# Reading side-chain edits in a minibinder against an L,D-transpeptidase

A protein surface built from strands and loops poses a mixed chemical problem: charged groups, exposed backbone and nonpolar side chains lie close together, and a binder must make up for the water it displaces from each. Here that surface belongs to an L,D-transpeptidase from Hyphomicrobiales, possibly a single domain of it, and the binder is an 88-residue helical miniprotein. All structures and outcomes below are computed predictions, and none comes from an experiment.

Target sequence: MLTGCTVTIQSDIEEGLVRADQHTAEPFQVRLVDRSRYAAEYRPQRVAKSTDETPGTIIVDTRARQLFLTENAKTAMRYGVAVGASGHSWKGVAYIGRKAKWPAWYPTDDMHLQTPGLPRRIEPGLSNPLGARALYLFAEGRDTLYRIHGTSEPWTIGTEASSGCIRLVNEDIIELFERVQLHAKVIVI

Starting binder: MSVKEKLEELVKELFELYLSEHEKGIDDDEEFERRLRRIVEKGKNFKEEQGLSDEEFKKLLKEAKEEMGKESPAYVFIIELIYIGTFQ

Backbone model:
């Protein structure tokens, strides 16, 4: 048995997996993500804070496809994300106006026009595009219609996917959700 | 207390209620919308109870937004929700 390296590798593998015991209370099975399919910069990591924003601020870098949650004066937690194909559809400052676990999905009017026959409401579950959690972006007292949410398509993290707003794998947004306070500031750049 | 001070206390109360009810998540869209409408209705009730015209209430909301926004941007969310739900 190799010392040091083997323990570190086994610990990182176990830390990188969503342990079934931590998610046994979820109404749907949260599938583990194979982190070996991601570049390292899209794995959850604590990093040095590069902004003056106060703790609890979410910063989404759509070009880098990374989300940062500031923790204190010195550190932030970084997550890999997927963004929509245009990547630039919305940028600005918002707040988390609503949080939901395993949300139902209501396709937009534009989506109904593009795909006739879409249900008005899609039930919560593993195939729901919003996945395990959603954080709803509000600005100036209005719903922006942008979401930070889970996904049924974890292989798209780190890319510009064809649909959705800002997506994380389900195990990552479950962790993020517990750290994010309602009305947390969100900066999308 | 002045009407301005009464509004500021209402905004703080509504924000604390918003936090306490929503922090763990509101999974049902219709329940979430009902709770937002209740906040707007409390703002409208305040306007009626104080006998404020539309113009007086708009001015009061703008002043509260400027003052309370200095303390915390979070209060701005509640004030804007009331403004939009009342006048738009």
């Amino acid at each position: 048995m190799l010392t040091g390296c083997t323990v570190t590798i086994q610990s990182d593998i176990e830390e990188g997996l969503v342990r079934a015991d931590q998610h046994t209370a979820e109404p749907f099975q949260v599938r583990l993500v194979d982190r070996s399919r991601y570049a390292a910069e899209y794995r959850p990591q604590r990093v040095a804070k590069s902004t003056d924003e106060t703790p609890g601020t979410i910063i989404v870098d759509t070009r880098a496809r990374q989300l940062f949650l500031t923790e204190n004066a010195k550190t932030a937690m970084r997550y890999g994300v997927a963004v929509g194909a245009s990547g630039h559809s919305w940028k600005g400052v918002a707040y988390i106006g609503r949080k939901a676990k395993w949300p139902a999905w209501y396709p937009t009017d534009d989506m109904h026009l593009q795909t006739p026959g879409l249900p008005r409401r899609i039930e919560p579950g593993l195939s729901n595009p919003l996945g395990a959690r959603a954080l709803y972006l509000f600005a100036e007292g209005r719903d922006t219609l942008y979401r930070i949410h889970g996904t049924s398509e974890p292989w798209t993290i780190g890319t510009e996917a064809s649909s959705g707003c800002i997506r994380l794998v389900n195990e990552d947004i479950i962790e993020l959700f517990e750290r994010v306070q309602l009305h947390a500031k969100v900066i999308v750049i | 207390m002045s009407v301005k001070e009464k509004l500021e206390e209402l905004v703080k109360e509504l924000f604390e209620l918003y936090l306490s009810e929503h922090e763990k998540g509101i999974d049902d869209d219709e329940e979430f919308e009902r709770r937002l409408r209740r906040i707007v209705e409390k703002g409208k009730n305040f306007k009626e109870e104080q006998g404020l015209s539309d113009e007086e209430f708009k001015k009061l909301l703008k002043e509260a937004k400027e003052e309370m926004g200095k303390e915390s941007p979070a209060y701005v969310f509640i004030i804007e929700l009331i403004y939009i739900g009342t006048f738009q």

Each round makes one edit to the parent sequence, meaning the best design so far. Residues numbered up to 88 belong to the binder, and every target residue discussed has a higher number.

## Round 1: D29N

Does the D29N variant retain, exceed or fall short of the binding of the parent sequence?

Prediction: It falls short. D29, on helix 2, forms a salt bridge with target R98 and rests against Y106. Asparagine is similar in size but neutral, and the variant cannot be placed reliably on the target, which suggests that the charge matters.

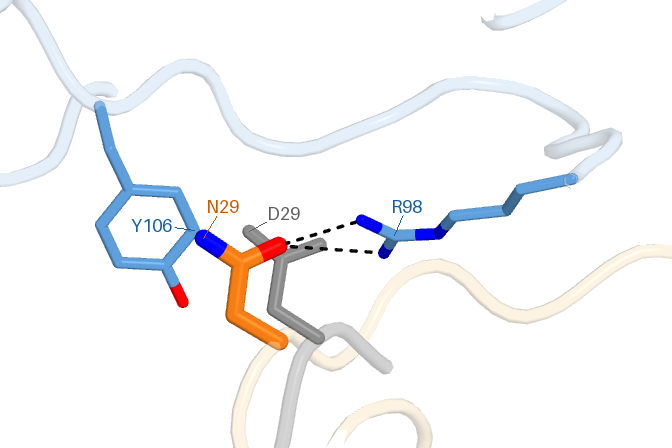
D29N beside target R98 and Y106, with the old side chain gray, the new one orange and target residues blue. Dashes in these pictures mark polar contacts in a single prediction; the description keeps to bonds found in a majority of the models.

## Round 2: L19Y

Does L19Y weaken or strengthen the binder's association with the target?

Prediction: It weakens it greatly. L19, on helix 1, only grazes target L182. With tyrosine the binding arrangement becomes uncertain, perhaps because a larger ring with a polar tip does not fit there.

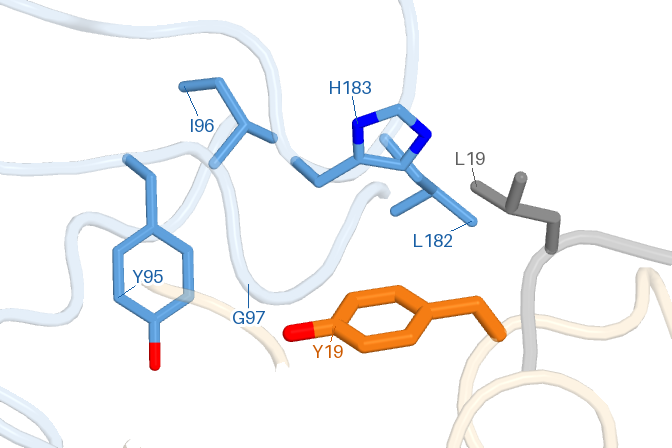
L19Y with target Y95, I96, G97, L182 and H183.

## Round 3: K24W

If we introduce K24W, should we expect the binder to improve?

Prediction: No, expect a steep decline. K24, on helix 1, makes marginal contact with target K101 and F177, and the tryptophan variant has no dependable placement. The bulky ring may be hard to accommodate, but such light contacts explain little.

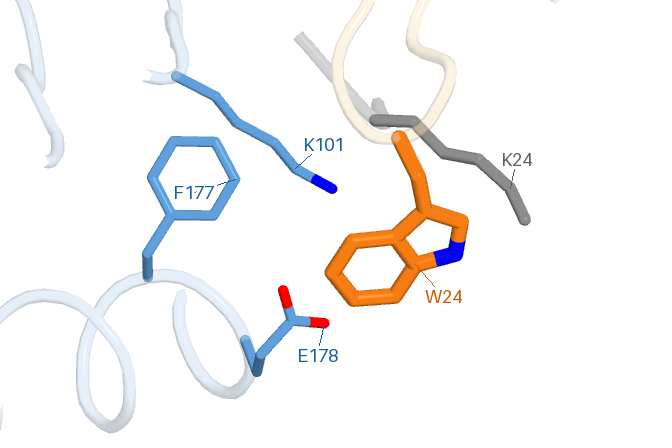
K24W laid onto the earlier pose, with target K101, F177 and E178.

## Round 4: Y18V

Would swapping the parent sequence for the Y18V variant improve our hit?

Prediction: No, it is a setback. Y18, on helix 1, hydrogen-bonds to the backbone of target G97 and leans on L182. Valine leaves the complex poorly defined. It offers no polar group, and its branching near the backbone suits helices poorly; either could contribute.

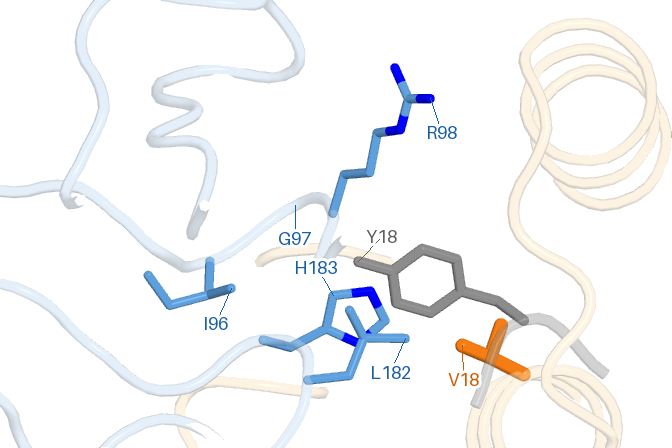
Y18V with target I96, G97, R98, L182 and H183.

## Round 5: F32L

Does the F32L variant match, surpass or trail the parent sequence in binding?

Prediction: It trails far behind. F32, on helix 2, lies against target R98 and F138, whereas the leucine variant finds no convincing fit. Hydrophobicity alone seems insufficient, and a flat aromatic face probably suits the arginine and the neighboring ring better.

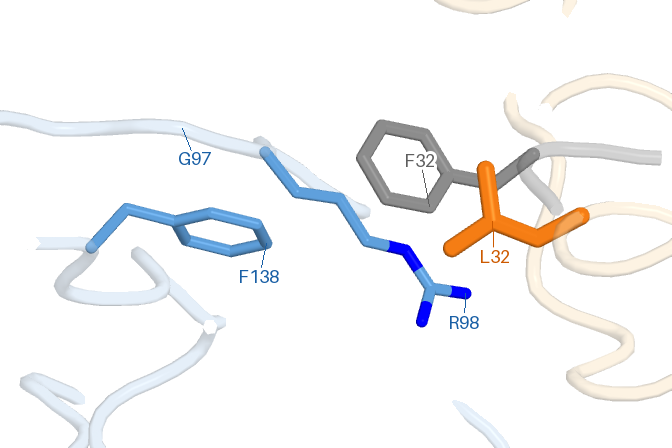
F32L with target G97, R98 and F138.

## Round 6: F15I

Does F15I loosen or tighten the association?

Prediction: It loosens it. F15, on helix 1, touches target H183, while isoleucine keeps no consistent contact with the target. Losing that contact may matter in this parent sequence, though the edit could also change how the binder's helices fit together.

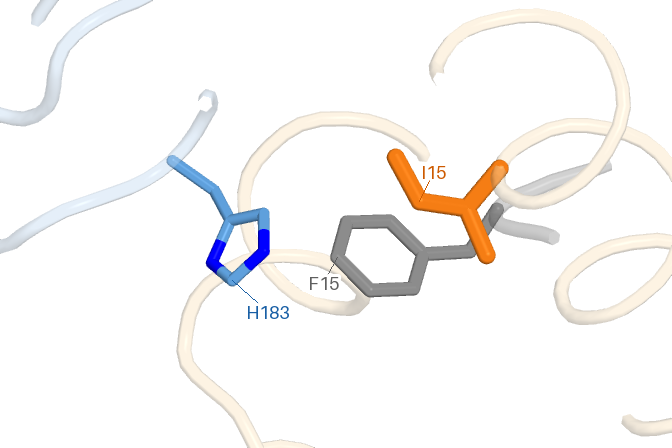
F15I with target H183.

## Round 7: F77S

Should we expect a better binder from F77S?

Prediction: No, expect a decline. F77, on helix 4, nestles against target F138 and H183. With serine, the binder's position is unresolved. A small polar side chain presumably cannot replace the broad surface that phenylalanine offers these rings.

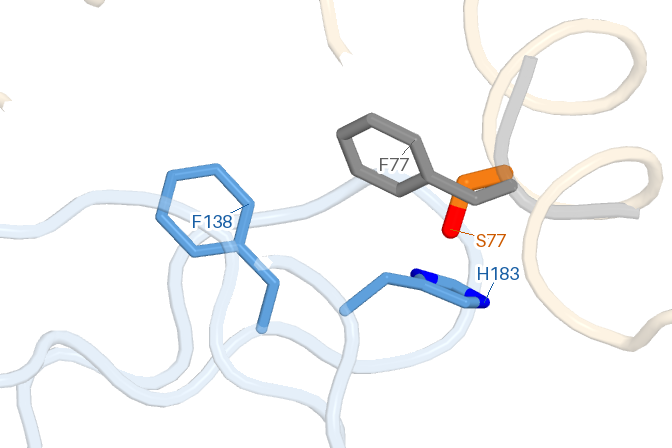
F77S laid onto the earlier pose, with target F138 and H183.

## Round 8: E23W

Would adopting E23W improve our hit against the target?

Prediction: No, it is a major setback. E23, on helix 1, brushes target K99 and L182, and no trustworthy arrangement emerges with tryptophan. Losing a negative charge near the lysine or adding bulk could be responsible. The starting binder remains the parent sequence.

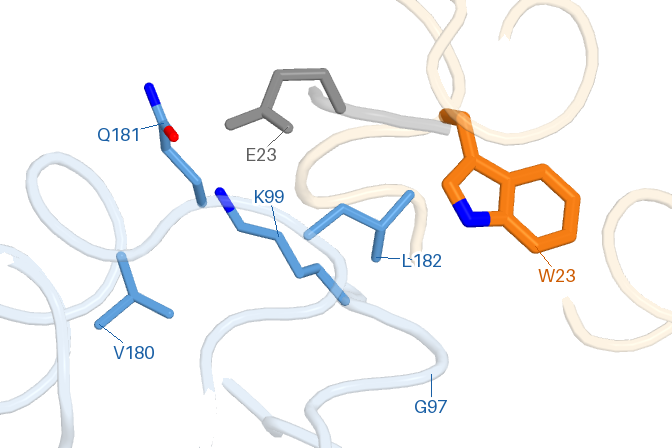
E23W laid onto the earlier pose, with target G97, K99, V180, Q181 and L182.

## Round 9: I84A

Does the I84A variant retain, exceed or fall short of the binding of the parent sequence?

Prediction: It exceeds it. I84, on helix 4, contacts target loop residues G141 and R142, while alanine touches only G141. Elsewhere, binder H22 gains a hydrogen bond to the backbone of target K99, and binder L36 meets target F138. The smaller side chain may let the binder settle more snugly. I84A is carried forward.

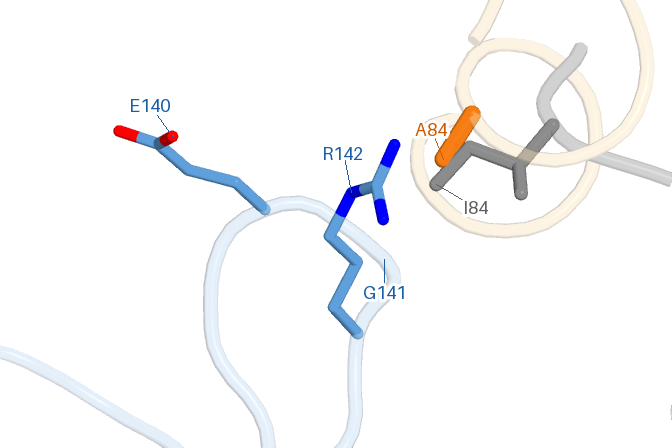
I84A with target E140, G141 and R142.

## Round 10: Y18S

Does Y18S weaken or strengthen the association?

Prediction: It strengthens it. Serine keeps tyrosine's contact with target L182 but gives up the hydrogen bond to the G97 backbone. The binder shifts, and its H22 loses its contacts with target K99 and L182.

These losses do not explain the gain. Since valine fares worse than tyrosine, shrinking the side chain may not be enough and polarity may help, although the two edits have different parent sequences. Y18S is carried forward with I84A.

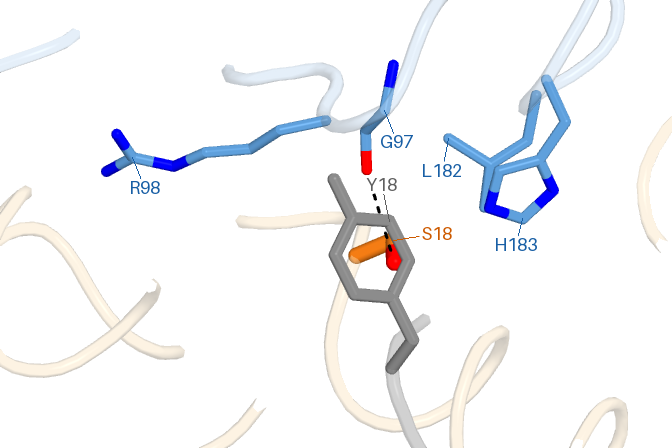
Y18S with the old binder laid onto the new pose, beside target G97, R98, L182 and H183.

## Round 11: F15V

If we introduce F15V, should we expect the binder to improve?

Prediction: Yes, expect a large improvement. Valine loses phenylalanine's contact with target H183 and has no lasting target partner, but the binder shifts again. Its S18 trades contact with target L182 for a hydrogen bond to H183, its L19 settles against L182 and H183, and its L81 leaves G141.

The benefit therefore appears indirect. Isoleucine also loses the H183 contact yet fares worse, so valine's smaller size, the presence of S18 and A84, or both may make the difference. F15V joins the parent sequence.

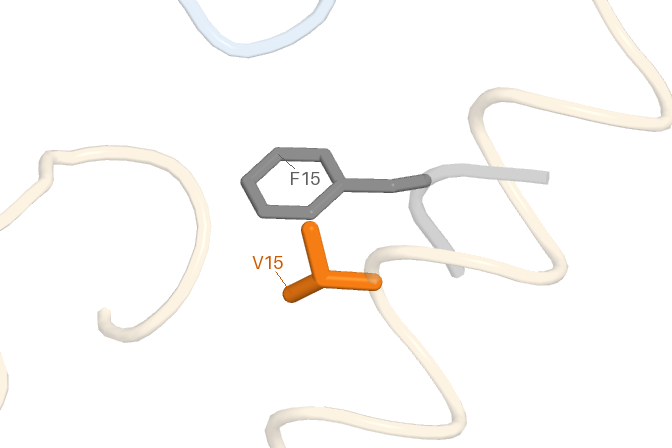
F15V with the old binder laid onto the new pose and no target residue close enough to draw.

## Round 12: D27A

Would swapping the parent sequence for the D27A variant improve our hit?

Prediction: No, it is a severe setback. D27, in the loop between helices 1 and 2, hydrogen-bonds through its own backbone to target R98. Alanine has the same backbone atoms, yet the variant lacks a reliable binding position. The aspartate side chain may shape the loop or complement nearby positive charge.

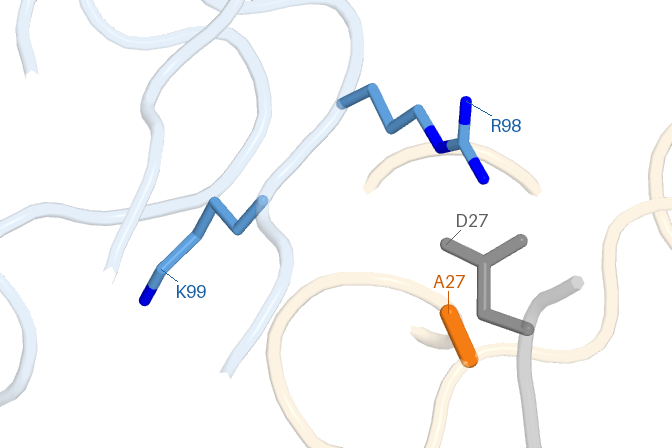
D27A laid onto the earlier pose, with target R98 and K99.

## Round 13: E80F

Does the E80F variant match, surpass or trail the parent sequence in binding?

Prediction: It roughly matches it. E80, on helix 4, lies against target E140 and hydrogen-bonds to its backbone. Phenylalanine drops that bond, stays against E140 and reaches Y95, while binder L19 loses touch with target H183. The gains and losses plausibly cancel, and E80 stays.

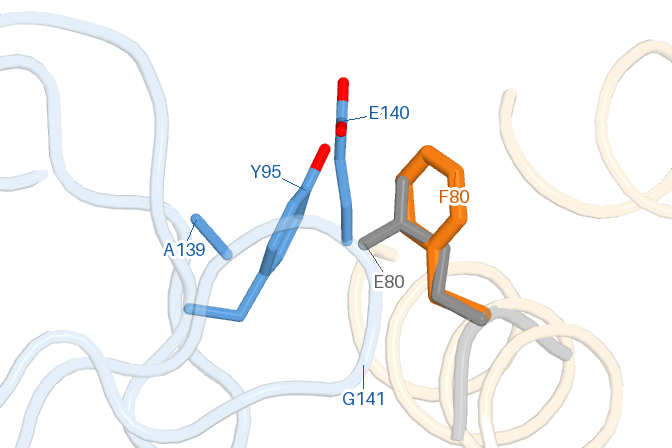
E80F with target Y95, A139, E140 and G141.

## Round 14: S18K

Does S18K loosen or tighten the association?

Prediction: It does neither. Like serine, lysine hydrogen-bonds to target H183. It also rests against that ring and bonds to the backbone of target G97, while binder F32 loses contact with G97. That loss and the cost of restraining a flexible side chain may offset the additions. S18 stays.

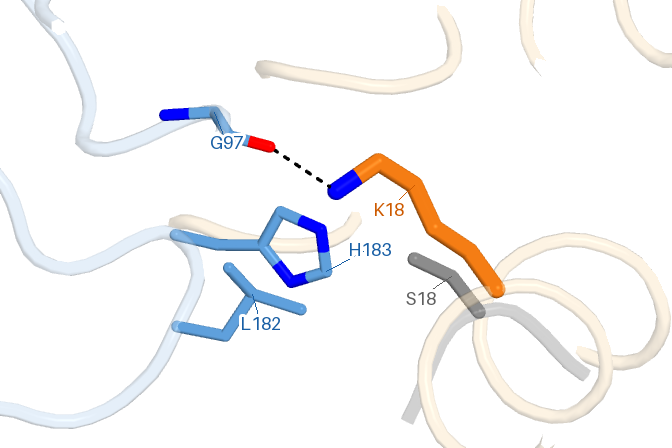
S18K with target G97, L182 and H183.

## Round 15: E71I

Should we expect a better binder from E71I?

Prediction: No, expect no meaningful change. Neither glutamate nor isoleucine at this helix 3 position engages the target consistently, which probably accounts for the tolerance. Binder L19 loses its contact with target H183 at no evident cost. The edit is not kept.

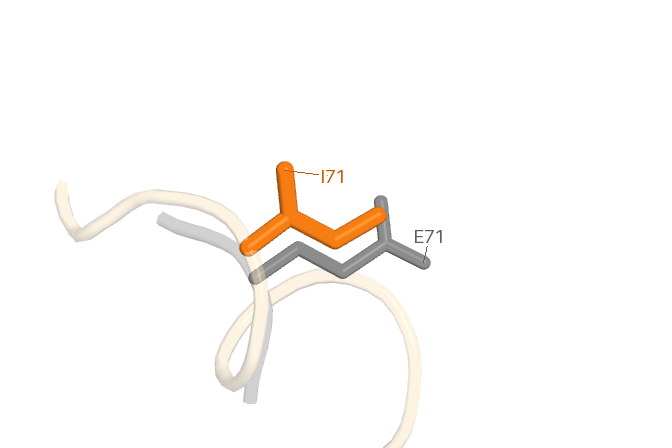
E71I, with no target residue close enough to draw.

## Round 16: D27M

Would adopting D27M improve our hit against the target?

Prediction: No, it is a large setback. In the parent sequence, the backbone of D27 bonds to target R98; with methionine, the whole docking geometry is in doubt. A longer, flexible nonpolar side chain apparently cannot supply what alanine lacks.

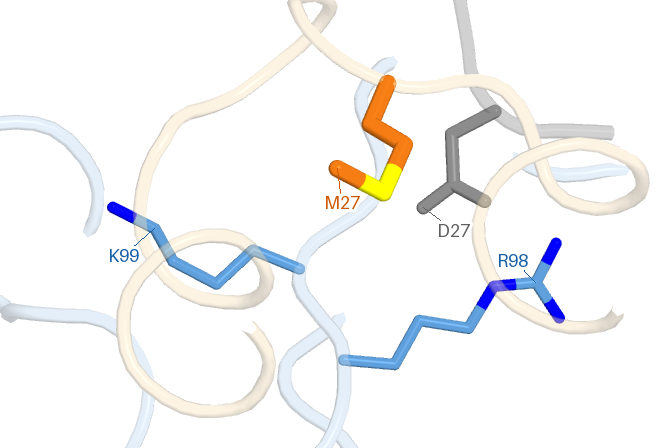
D27M laid onto the earlier pose, with target R98 and K99.

## Round 17: D27Y

Does the D27Y variant retain, exceed or fall short of the binding of the parent sequence?

Prediction: It falls far short. Tyrosine yields no well-defined complex in which to trace the loop's bond to target R98. Small, flexible and aromatic replacements all fare badly, pointing to aspartate's charge or its influence on loop shape.

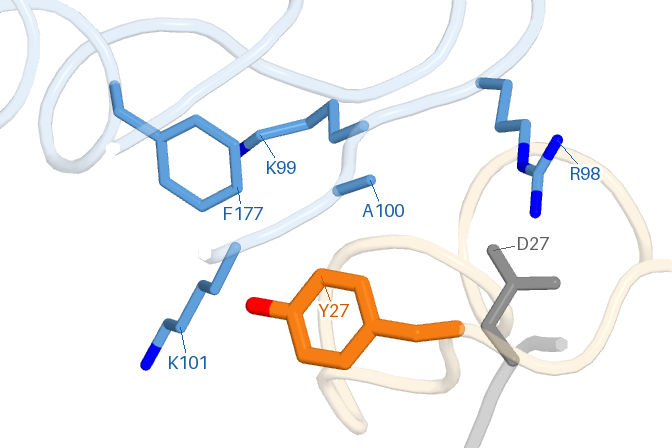
D27Y laid onto the earlier pose, with target R98, K99, A100, K101 and F177.

## Round 18: Q88E

Does Q88E weaken or strengthen the association?

Prediction: It weakens it sharply. Q88, the binder's terminal residue, skims target E140 and R142, and the glutamate variant cannot be positioned with confidence. Repulsion from E140 might outweigh attraction to R142, though these faint contacts cannot settle the cause. Q88 stays.

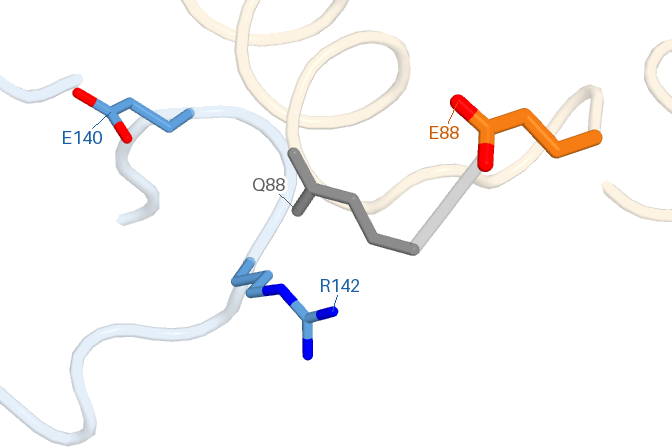
Q88E laid onto the earlier pose, with target E140 and R142.

## What this target wants from a binder

The best design carries F15V, Y18S and I84A. It is predicted to bind far better than the starting binder, and its interface is modelled with confidence.

Final binder: MSVKEKLEELVKELVELSLSEHEKGIDDDEEFERRLRRIVEKGKNFKEEQGLSDEEFKKLLKEAKEEMGKESPAYVFIIELIYAGTFQ

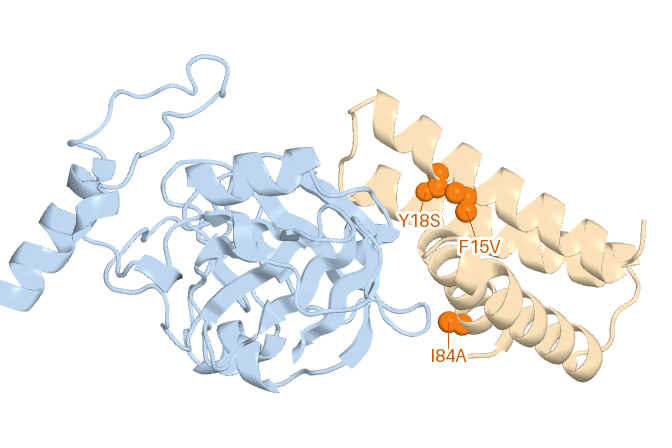
The whole final complex, with the target pale blue, the binder pale orange and side chains that differ from the start as orange spheres.

The predictions favor aromatic rings at binder positions 32 and 77. Both meet target G97 and F138, with F32 also covering R98 and F77 reaching Y95 and H183. Binder L36, P73, A74 and V76 extend this nonpolar surface. Around target R98, the predictions favor aspartate at position 29 for the salt bridge and at position 27, where the loop backbone makes the hydrogen bond.

Small side chains are favored in combination elsewhere: alanine at 84 against target G141, serine at 18 bonding to H183, and valine at 15, which seems to let binder L19 reach L182 and H183. Lysine at 18, phenylalanine at 80 and isoleucine at 71 are tolerated without predicted gain.

The predictions argue against neutralizing D27 or D29, removing the rings at 32 or 77, placing bulky aromatics at 19, 23 or 24, and making position 88 acidic. Trimming positions 15 and 18 calls for care, since isoleucine at 15 and valine at 18 each lower the starting design's predicted binding.